Student: The binder covers a mostly helical surface of vacuolar protein-sorting-associated protein 24 from Mucoromycota.

The target sequence is MASTIKSSYESIQRFFGKQTPEEMVRKWRLEINSQQRALDRQKRNIETEEKKVHLSIKQIAKKGDIKTCKMLAKELVRSRRQKDRIVTSKAQLNSISMQLQHQLCMKKKKKRLWVLGAIVLFTLSHG

The starting design, a 65-residue minibinder, is SAQKLAIREAREFAREIARKDPEEGRELFRLLDEADRRVDRGENVAMMLAAIYGRIVEWYNAQDQ

Co-folded model of the target and the binder:
């Protein structure tokens, strides 16, 4: 446990180097923007698949296969839940981006909070 | 792992917050416990950890006002 934790800290420090709080906030914002673009791509991919499912439902309904239509409708419900999660995630990323600006003004007040922030940024970048 | 490290460190903050704001502390622990369970299942919780971090930062910023 302690050895694994130390190794994780060393990897994080090697990745970020010795950076000023301002440079770290800038890297945070760039990474958050990248994650938001990735979420937008996921949402567009889901929407494309939803269109295919919608067309399939129309064709299968003409054949009278009610059981298959119900199954596909359940898939659309799950798809909507996935999109709702994406919207929530994007809102959370926006909130964090705004909070990072505020944190810059309060730099050095809570060193431990900056350490946690660096760890979290590392997980976003590598995980 | 880095996710486990983040959860461990965030729990320390949640404990500190719980002393002054038990309701917020309980909610943070609930979220961290869920994140921990998901990591144990092999799930990626980076976004969940980012949200927890933002919530912690917001709490401390509110204390400075």
């Amino acid at each position: 446990m302690a050895s694994t934790i130390k190794s994780s800290y060393e990897s994080i420090q090697r990745f970020f180097g010795k950076q000023t709080p301002e440079e770290m906030v800038r890297k945070w914002r760039l990474e958050i923007n990248s994650q938001q673009r990735a979420l937008d791509r996921q949402k567009r991919n889901i929407e494309t698949e939803e269109k295919k499912v919608h067309l399939s439902i129309k064709q299968i309904a003409k054949k009278g296969d009610i059981k298959t239509c119900k199954m596909l409708a359940k898939e659309l419900v799950r798809s909507r839940r996935q999109k709702d999660r994406i919207v929530t995630s994007k809102a959370q990323l926006n909130s964090i981006s705004m909070q990072l600006q505020h944190q810059l003004c309060m730099k050095k007040k809570k060193k431990r909070l900056w350490v946690l922030g660096a760890i979290v940024l590392f997980t976003l970048s590598h995980g | 792992s880095a996710q486990k490290l983040a959860i461990r460190e965030a729990r320390e903050f949640a404990r500190e917050i719980a002393r002054k704001d038990p309701e917020e502390g309980r909610e943070l622990f609930r979220l961290l416990d869920e994140a921990d369970r998901r990591v144990d299942r092999g799930e990626n919780v980076a976004m969940m950890l980012a949200a927890i971090y933002g919530r912690i930062v917001e709490w401390y910023n509110a204390q400075d006002q």

How does it sit there?

Tutor: Its first and third helices lie against the target. All structures and outcomes here come from prediction, not measurement, and real binding may differ. Each trial modifies the best design so far, the incumbent, and is compared with it.

Student: What does Ala50Val do?

Tutor: The binder's Ala50, in helix 3, only grazes target Ile96, Val120 and Leu124. Predicted affinity rises, and the substitution is kept. Valine packs against target Trp28, Ile96 and Leu124, probably filling hydrophobic space that alanine leaves empty.

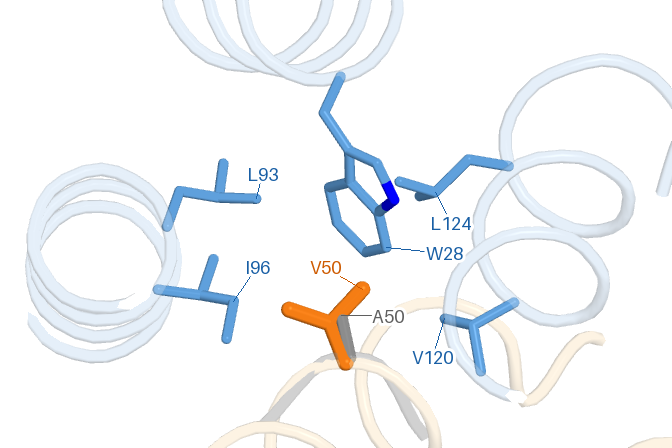
Ala50Val beside target Trp28, Ile96 and Leu124, with the old side chain gray, the new one orange and target residues blue. In every panel, a dashed line is a polar contact in that particular model; some don't hold up in repeat predictions, and the text doesn't count them.

Student: And Glu9Gln + Asp64Glu?

Tutor: Glu9, in helix 1, rests on target Ile119. Asp64, late in helix 3, touches target Met106 and forms a salt bridge with Lys110. Predicted affinity falls, so the incumbent stays. No reliable pose emerges, and either the lost charge or the longer acid could be responsible.

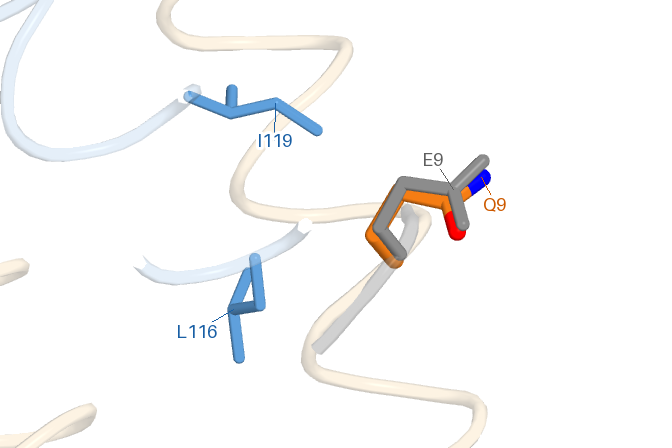
Glu9Gln near target Leu116 and Ile119.

Student: What about Ala2Gly?

Tutor: Ala2, near the start of helix 1, packs on target Phe122 and hydrogen-bonds through its backbone to Ser8. Predicted affinity falls sharply, leaving the binding pose uncertain. Glycine removes the methyl group and may also loosen the helix.

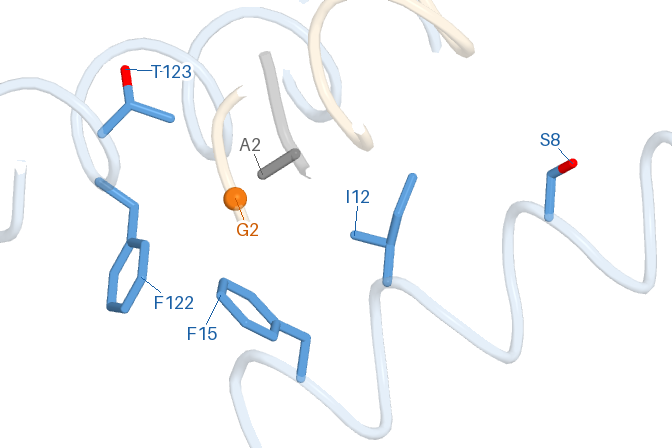
Ala2Gly near target Ser8, Phe122 and Thr123.

Student: How does Val57Thr fare?

Tutor: Val57, in helix 3, lies against target Gln103. With threonine, predicted affinity falls and no dependable pose is found. The side chains have similar shapes, so the likely cost is putting a hydroxyl where a methyl is partly buried.

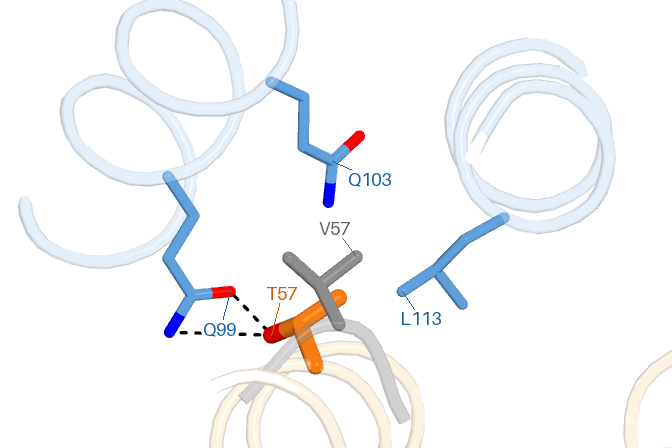
Val57Thr among target Gln99, Gln103 and Leu113.

Student: What happens with Leu5Gly + Glu16Leu?

Tutor: Both are in helix 1. Leu5 contacts target Ile5, Ser8, Tyr9 and Ile119, while Glu16 pairs with Arg112. There is a large fall in predicted affinity, with no trustworthy pose. Hydrophobic packing and a salt bridge are removed together, so their costs cannot be separated.

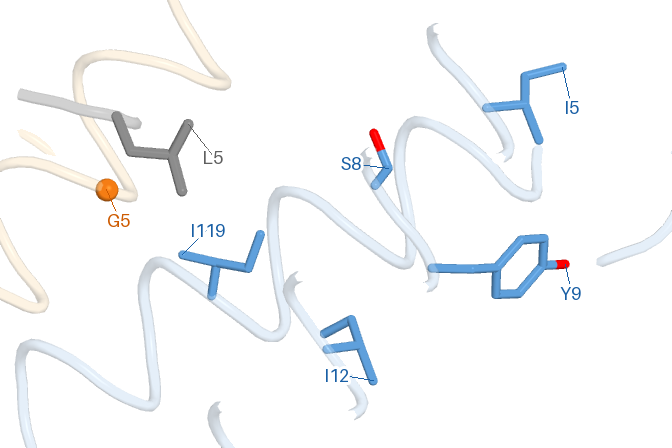
Leu5Gly near target Ile5, Tyr9 and Ile119.

Student: And Ala2Tyr + Gly54Tyr?

Tutor: Ala2 still meets target Ser8 and Phe122, and Gly54, in helix 3, brushes Ile96 and Gln99. Predicted affinity falls, and the binder's placement is unclear. A ring at either site might crowd the interface.

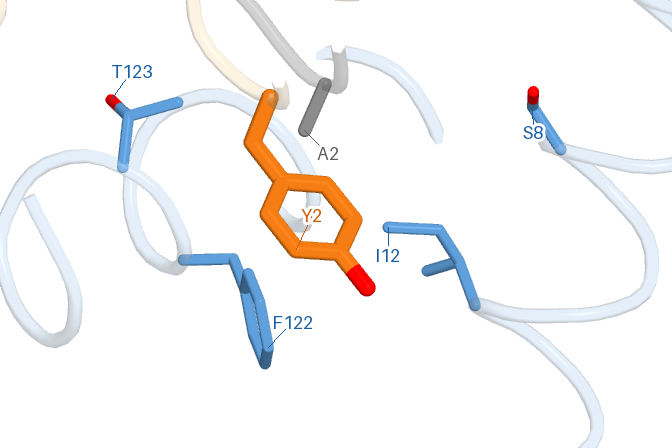
Ala2Tyr near target Ser8, Ile12 and Phe122.

Student: What does Phe13His do?

Tutor: Phe13, in helix 1, packs against target Arg112, Leu113 and Leu116. Predicted affinity falls steeply, and no convincing pose remains. Histidine is smaller and more polar, probably a poor partner for the leucines and the arginine's hydrocarbon stem.

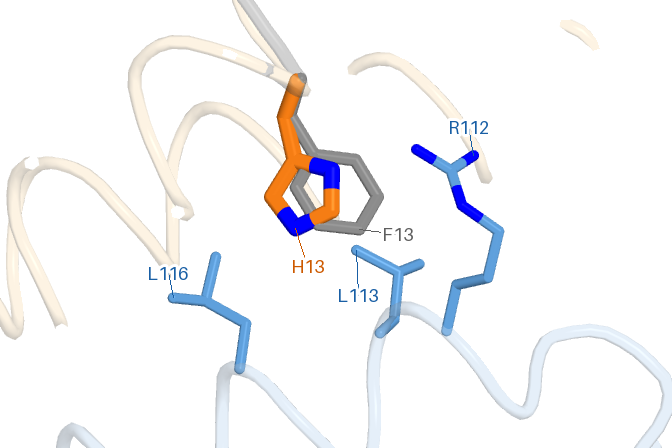
Phe13His, overlaid on the earlier design's pose, beside target Arg112, Leu113 and Leu116.

Student: How about Ala2Ile?

Tutor: The starting point is again alanine against target Ser8 and Phe122. Predicted affinity rises, giving a new incumbent. Isoleucine packs on target Ser8, Ile12, Phe122 and Thr123, apparently bridging hydrophobic groups that a methyl cannot span. Elsewhere, binder Glu16 gains a salt bridge to target Lys110, and Glu9 loses its packing on Ile119.

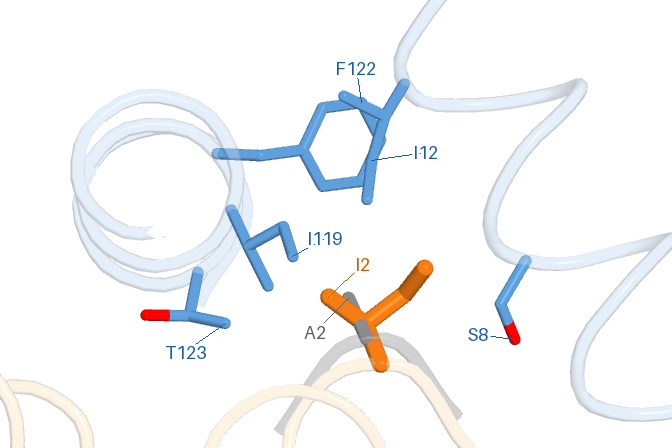
Ala2Ile among target Ser8, Ile12, Phe122 and Thr123.

Student: What comes of Glu9Met?

Tutor: Glu9 now makes only glancing contact with target Leu116 and Ile119. Predicted affinity falls a long way, without a reliable pose. The contacts do not explain this, since methionine would seem to suit those neighbours.

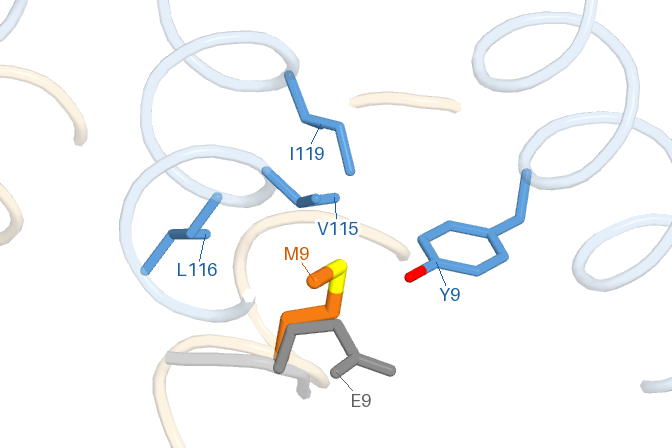
Glu9Met near target Tyr9, Leu116 and Ile119.

Student: And Tyr53Phe?

Tutor: Tyr53, in helix 3, nestles among target Trp28, Ile96, Leu100, Leu113, Leu116, Gly117 and Val120, and hydrogen-bonds to the backbone of Leu113. Predicted affinity rises, so phenylalanine is carried forward. It keeps the same packing partners, suggesting that the hydrogen bond does not repay burying a hydroxyl in this oily pocket. Binder Asn61 also gains hydrogen bonds to target His102 and Gln103.

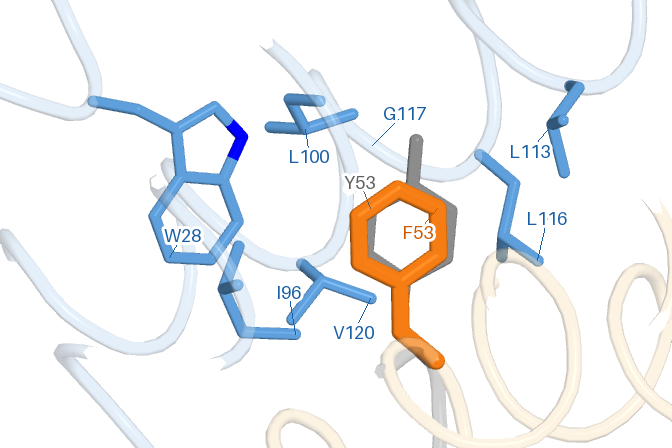
Tyr53Phe among target Trp28, Ile96, Leu100 and Leu113.

Student: What about Ala10Ser + Lys20Asp + Glu58Phe + Gln65Tyr?

Tutor: In helix 1, Ala10 packs on target Leu116 and Lys20 has no lasting target contact. Glu58, in helix 3, leans on target Gln99, while the terminal Gln65 has no steady partner. Predicted affinity rises, and all four enter the incumbent. Ser10 only skims Leu116, Asp20 stays free, Phe58 lies on Gln99, and Tyr65 reaches target His102. The rings may add useful packing, but no substitution can be credited individually.

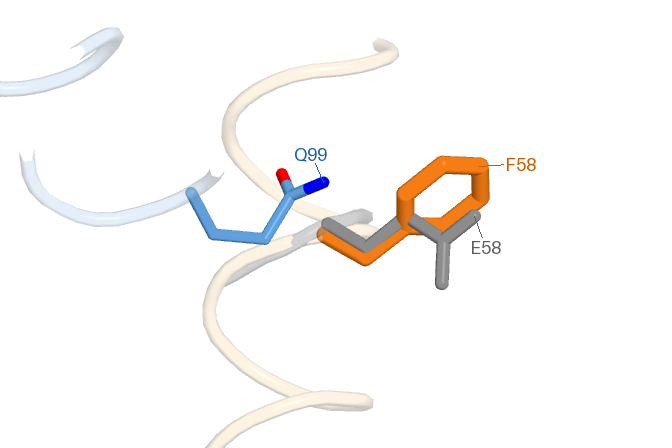
Glu58Phe beside target Gln99.

Student: How does Leu49Trp + Gly54Trp + Ile56Trp + Asn61Ser fare?

Tutor: All are in helix 3. Leu49 packs on target Val120 and Thr123, Gly54 grazes Ile96 and Gln99, and Ile56 grazes Leu113 and Leu116. Asn61 touches target His102 and hydrogen-bonds to Gln99 and Gln103. Predicted affinity falls heavily, and the pose is unresolved. The tryptophans may be too bulky, or serine too short to maintain those bonds.

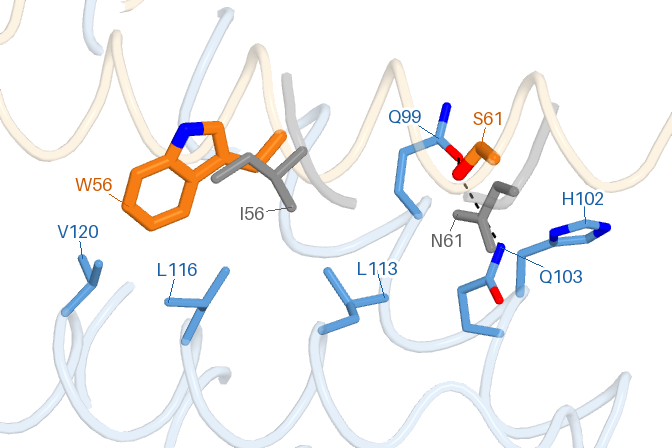
Asn61Ser and Ile56Trp near target Gln99, His102, Gln103, Leu113 and Leu116.

Student: What does Leu5Phe do?

Tutor: Leu5 here sits against target Ile12 and Ile119. Predicted affinity holds about level, and leucine stays. Phenylalanine keeps both partners and adds target Tyr9, so the site seems to accept either hydrophobic shape.

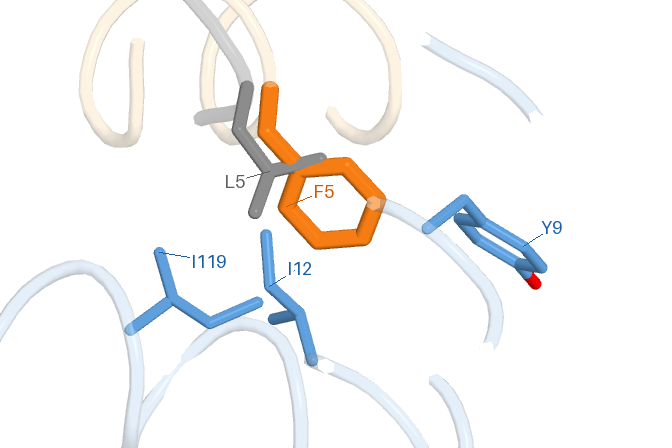
Leu5Phe among target Tyr9, Ile12 and Ile119.

Student: And Glu9Met + Val57Leu?

Tutor: Glu9 now rests on target Tyr9, and Val57 on Gln99, Gln103 and Leu113. Predicted affinity rises, and both are kept. Met9 packs against target Gln13, Val115, Leu116 and Ile119, while Leu57 adds Leu100 to valine's partners. Both plausibly extend the hydrophobic contact. Yet Glu9Met alone lowered predicted affinity in an earlier incumbent, so its effect may depend on the surrounding sequence, or leucine may be compensating for it.

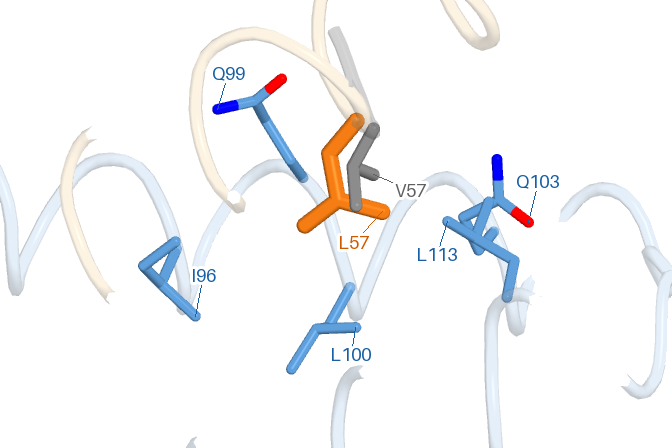
Val57Leu among target Gln99, Leu100, Gln103 and Leu113.

Student: What happens with Phe58Val?

Tutor: Phe58 packs on target Gln99 and hydrogen-bonds to it through the backbone. Predicted affinity is essentially unchanged, so the incumbent stands. Valine still touches Gln99, though without that bond, which suggests a ring is unnecessary here.

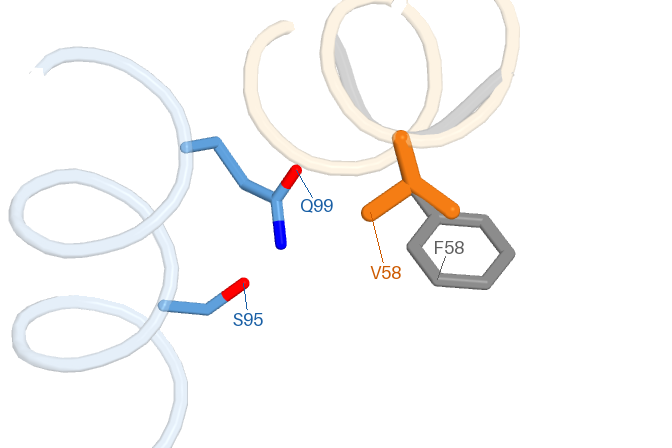
Phe58Val near target Ser95 and Gln99.

Student: How about Leu49Arg + Phe58Leu + Asn61Pro + Tyr65Phe?

Tutor: Leu49 covers target Val120 and Thr123, and Phe58 meets Gln99. Asn61 bonds to target Gln99 and Gln103 and, like Tyr65, touches His102. Predicted affinity falls markedly, with no credible pose. Arginine brings charge to a hydrophobic patch and proline tends to break helices, so both are suspects, though neither is tested alone.

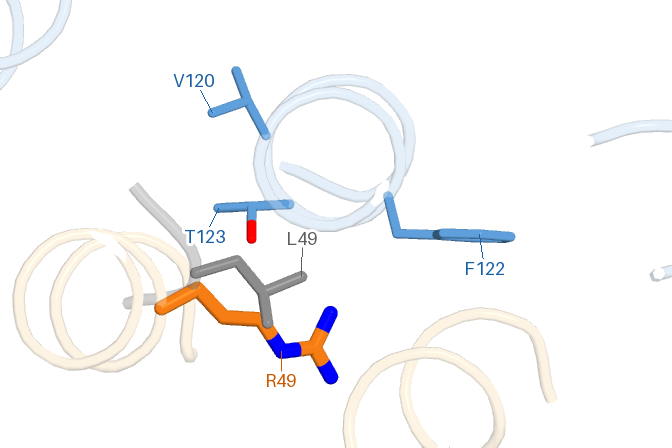
Leu49Arg near target Val120, Phe122 and Thr123.

Student: And Ile2Arg + Gly54Ala + Phe58Glu + Asp64Glu?

Tutor: Ile2 packs on target Ile12, Phe122 and Thr123. The backbones of Gly54 and Phe58 bond to target Gln99, which the ring also touches. Asp64 bonds to target His102, touches Met106 and forms a salt bridge with Lys108. Predicted affinity falls, and the set is dropped. Arg2 retains only Phe122, Ala54 meets Ile96, and Glu58 hardly reaches Gln99. Glu64 bonds to Gln103 and touches Lys108 without the salt bridge. Reduced packing and lost polar bonds may both contribute.

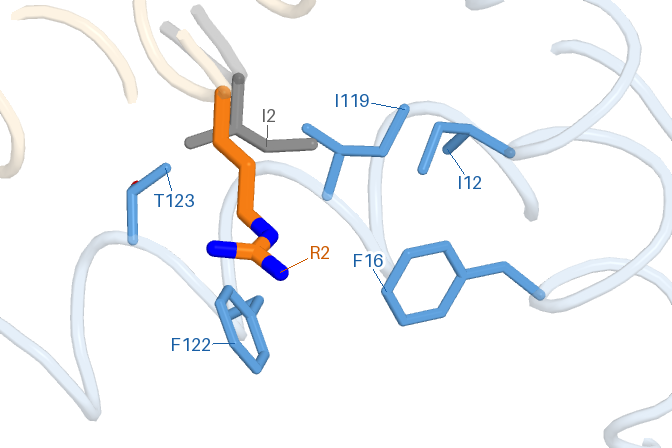
Ile2Arg near target Ile12, Phe122 and Thr123.

Student: Which design is best overall?

Tutor: The incumbent carrying Ala2Ile + Glu9Met + Ala10Ser + Lys20Asp + Ala50Val + Tyr53Phe + Val57Leu + Glu58Phe + Gln65Tyr. Its predicted affinity is far above the starting design's, and its interface is modelled with confidence.

Its sequence is SIQKLAIRMSREFAREIARDDPEEGRELFRLLDEADRRVDRGENVAMMLVAIFGRILFWYNAQDY

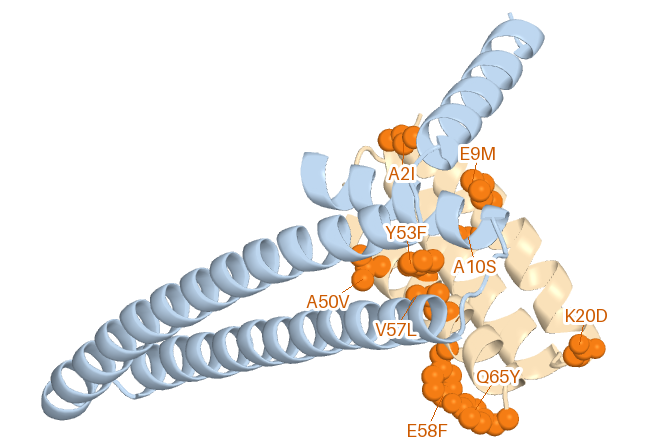
The whole final complex, with the target pale blue, the binder pale orange and side chains that differ from the start as orange spheres.

Student: So what does this target want from a binder?

Tutor: The predictions favor closely fitted hydrophobic side chains on both contacting helices. In helix 1, that means isoleucine at position 2 against target Ile12 and Phe122, leucine or phenylalanine at 5, and phenylalanine at 13 over target Leu113 and Leu116. In helix 3, it means valine at 50 and phenylalanine at 53, both against target Ile96, and a nonpolar residue at 57. Methionine at 9 is supported only in the later design, alongside Leu57, while position 58 accepts phenylalanine or valine.

Around this core, the best design places Glu12, Glu16 and Asp64 opposite target Arg112, Lys110 and Lys108, and Asn61 against Gln99 and Gln103, though none is tested alone.

The predictions argue against glycine at 2 and against added polarity at 13 or 57, and they prefer position 53 without its hydroxyl. More tentatively, since the evidence comes from combined substitutions, they discourage replacing Leu49, enlarging Gly54 or putting proline in helix 3.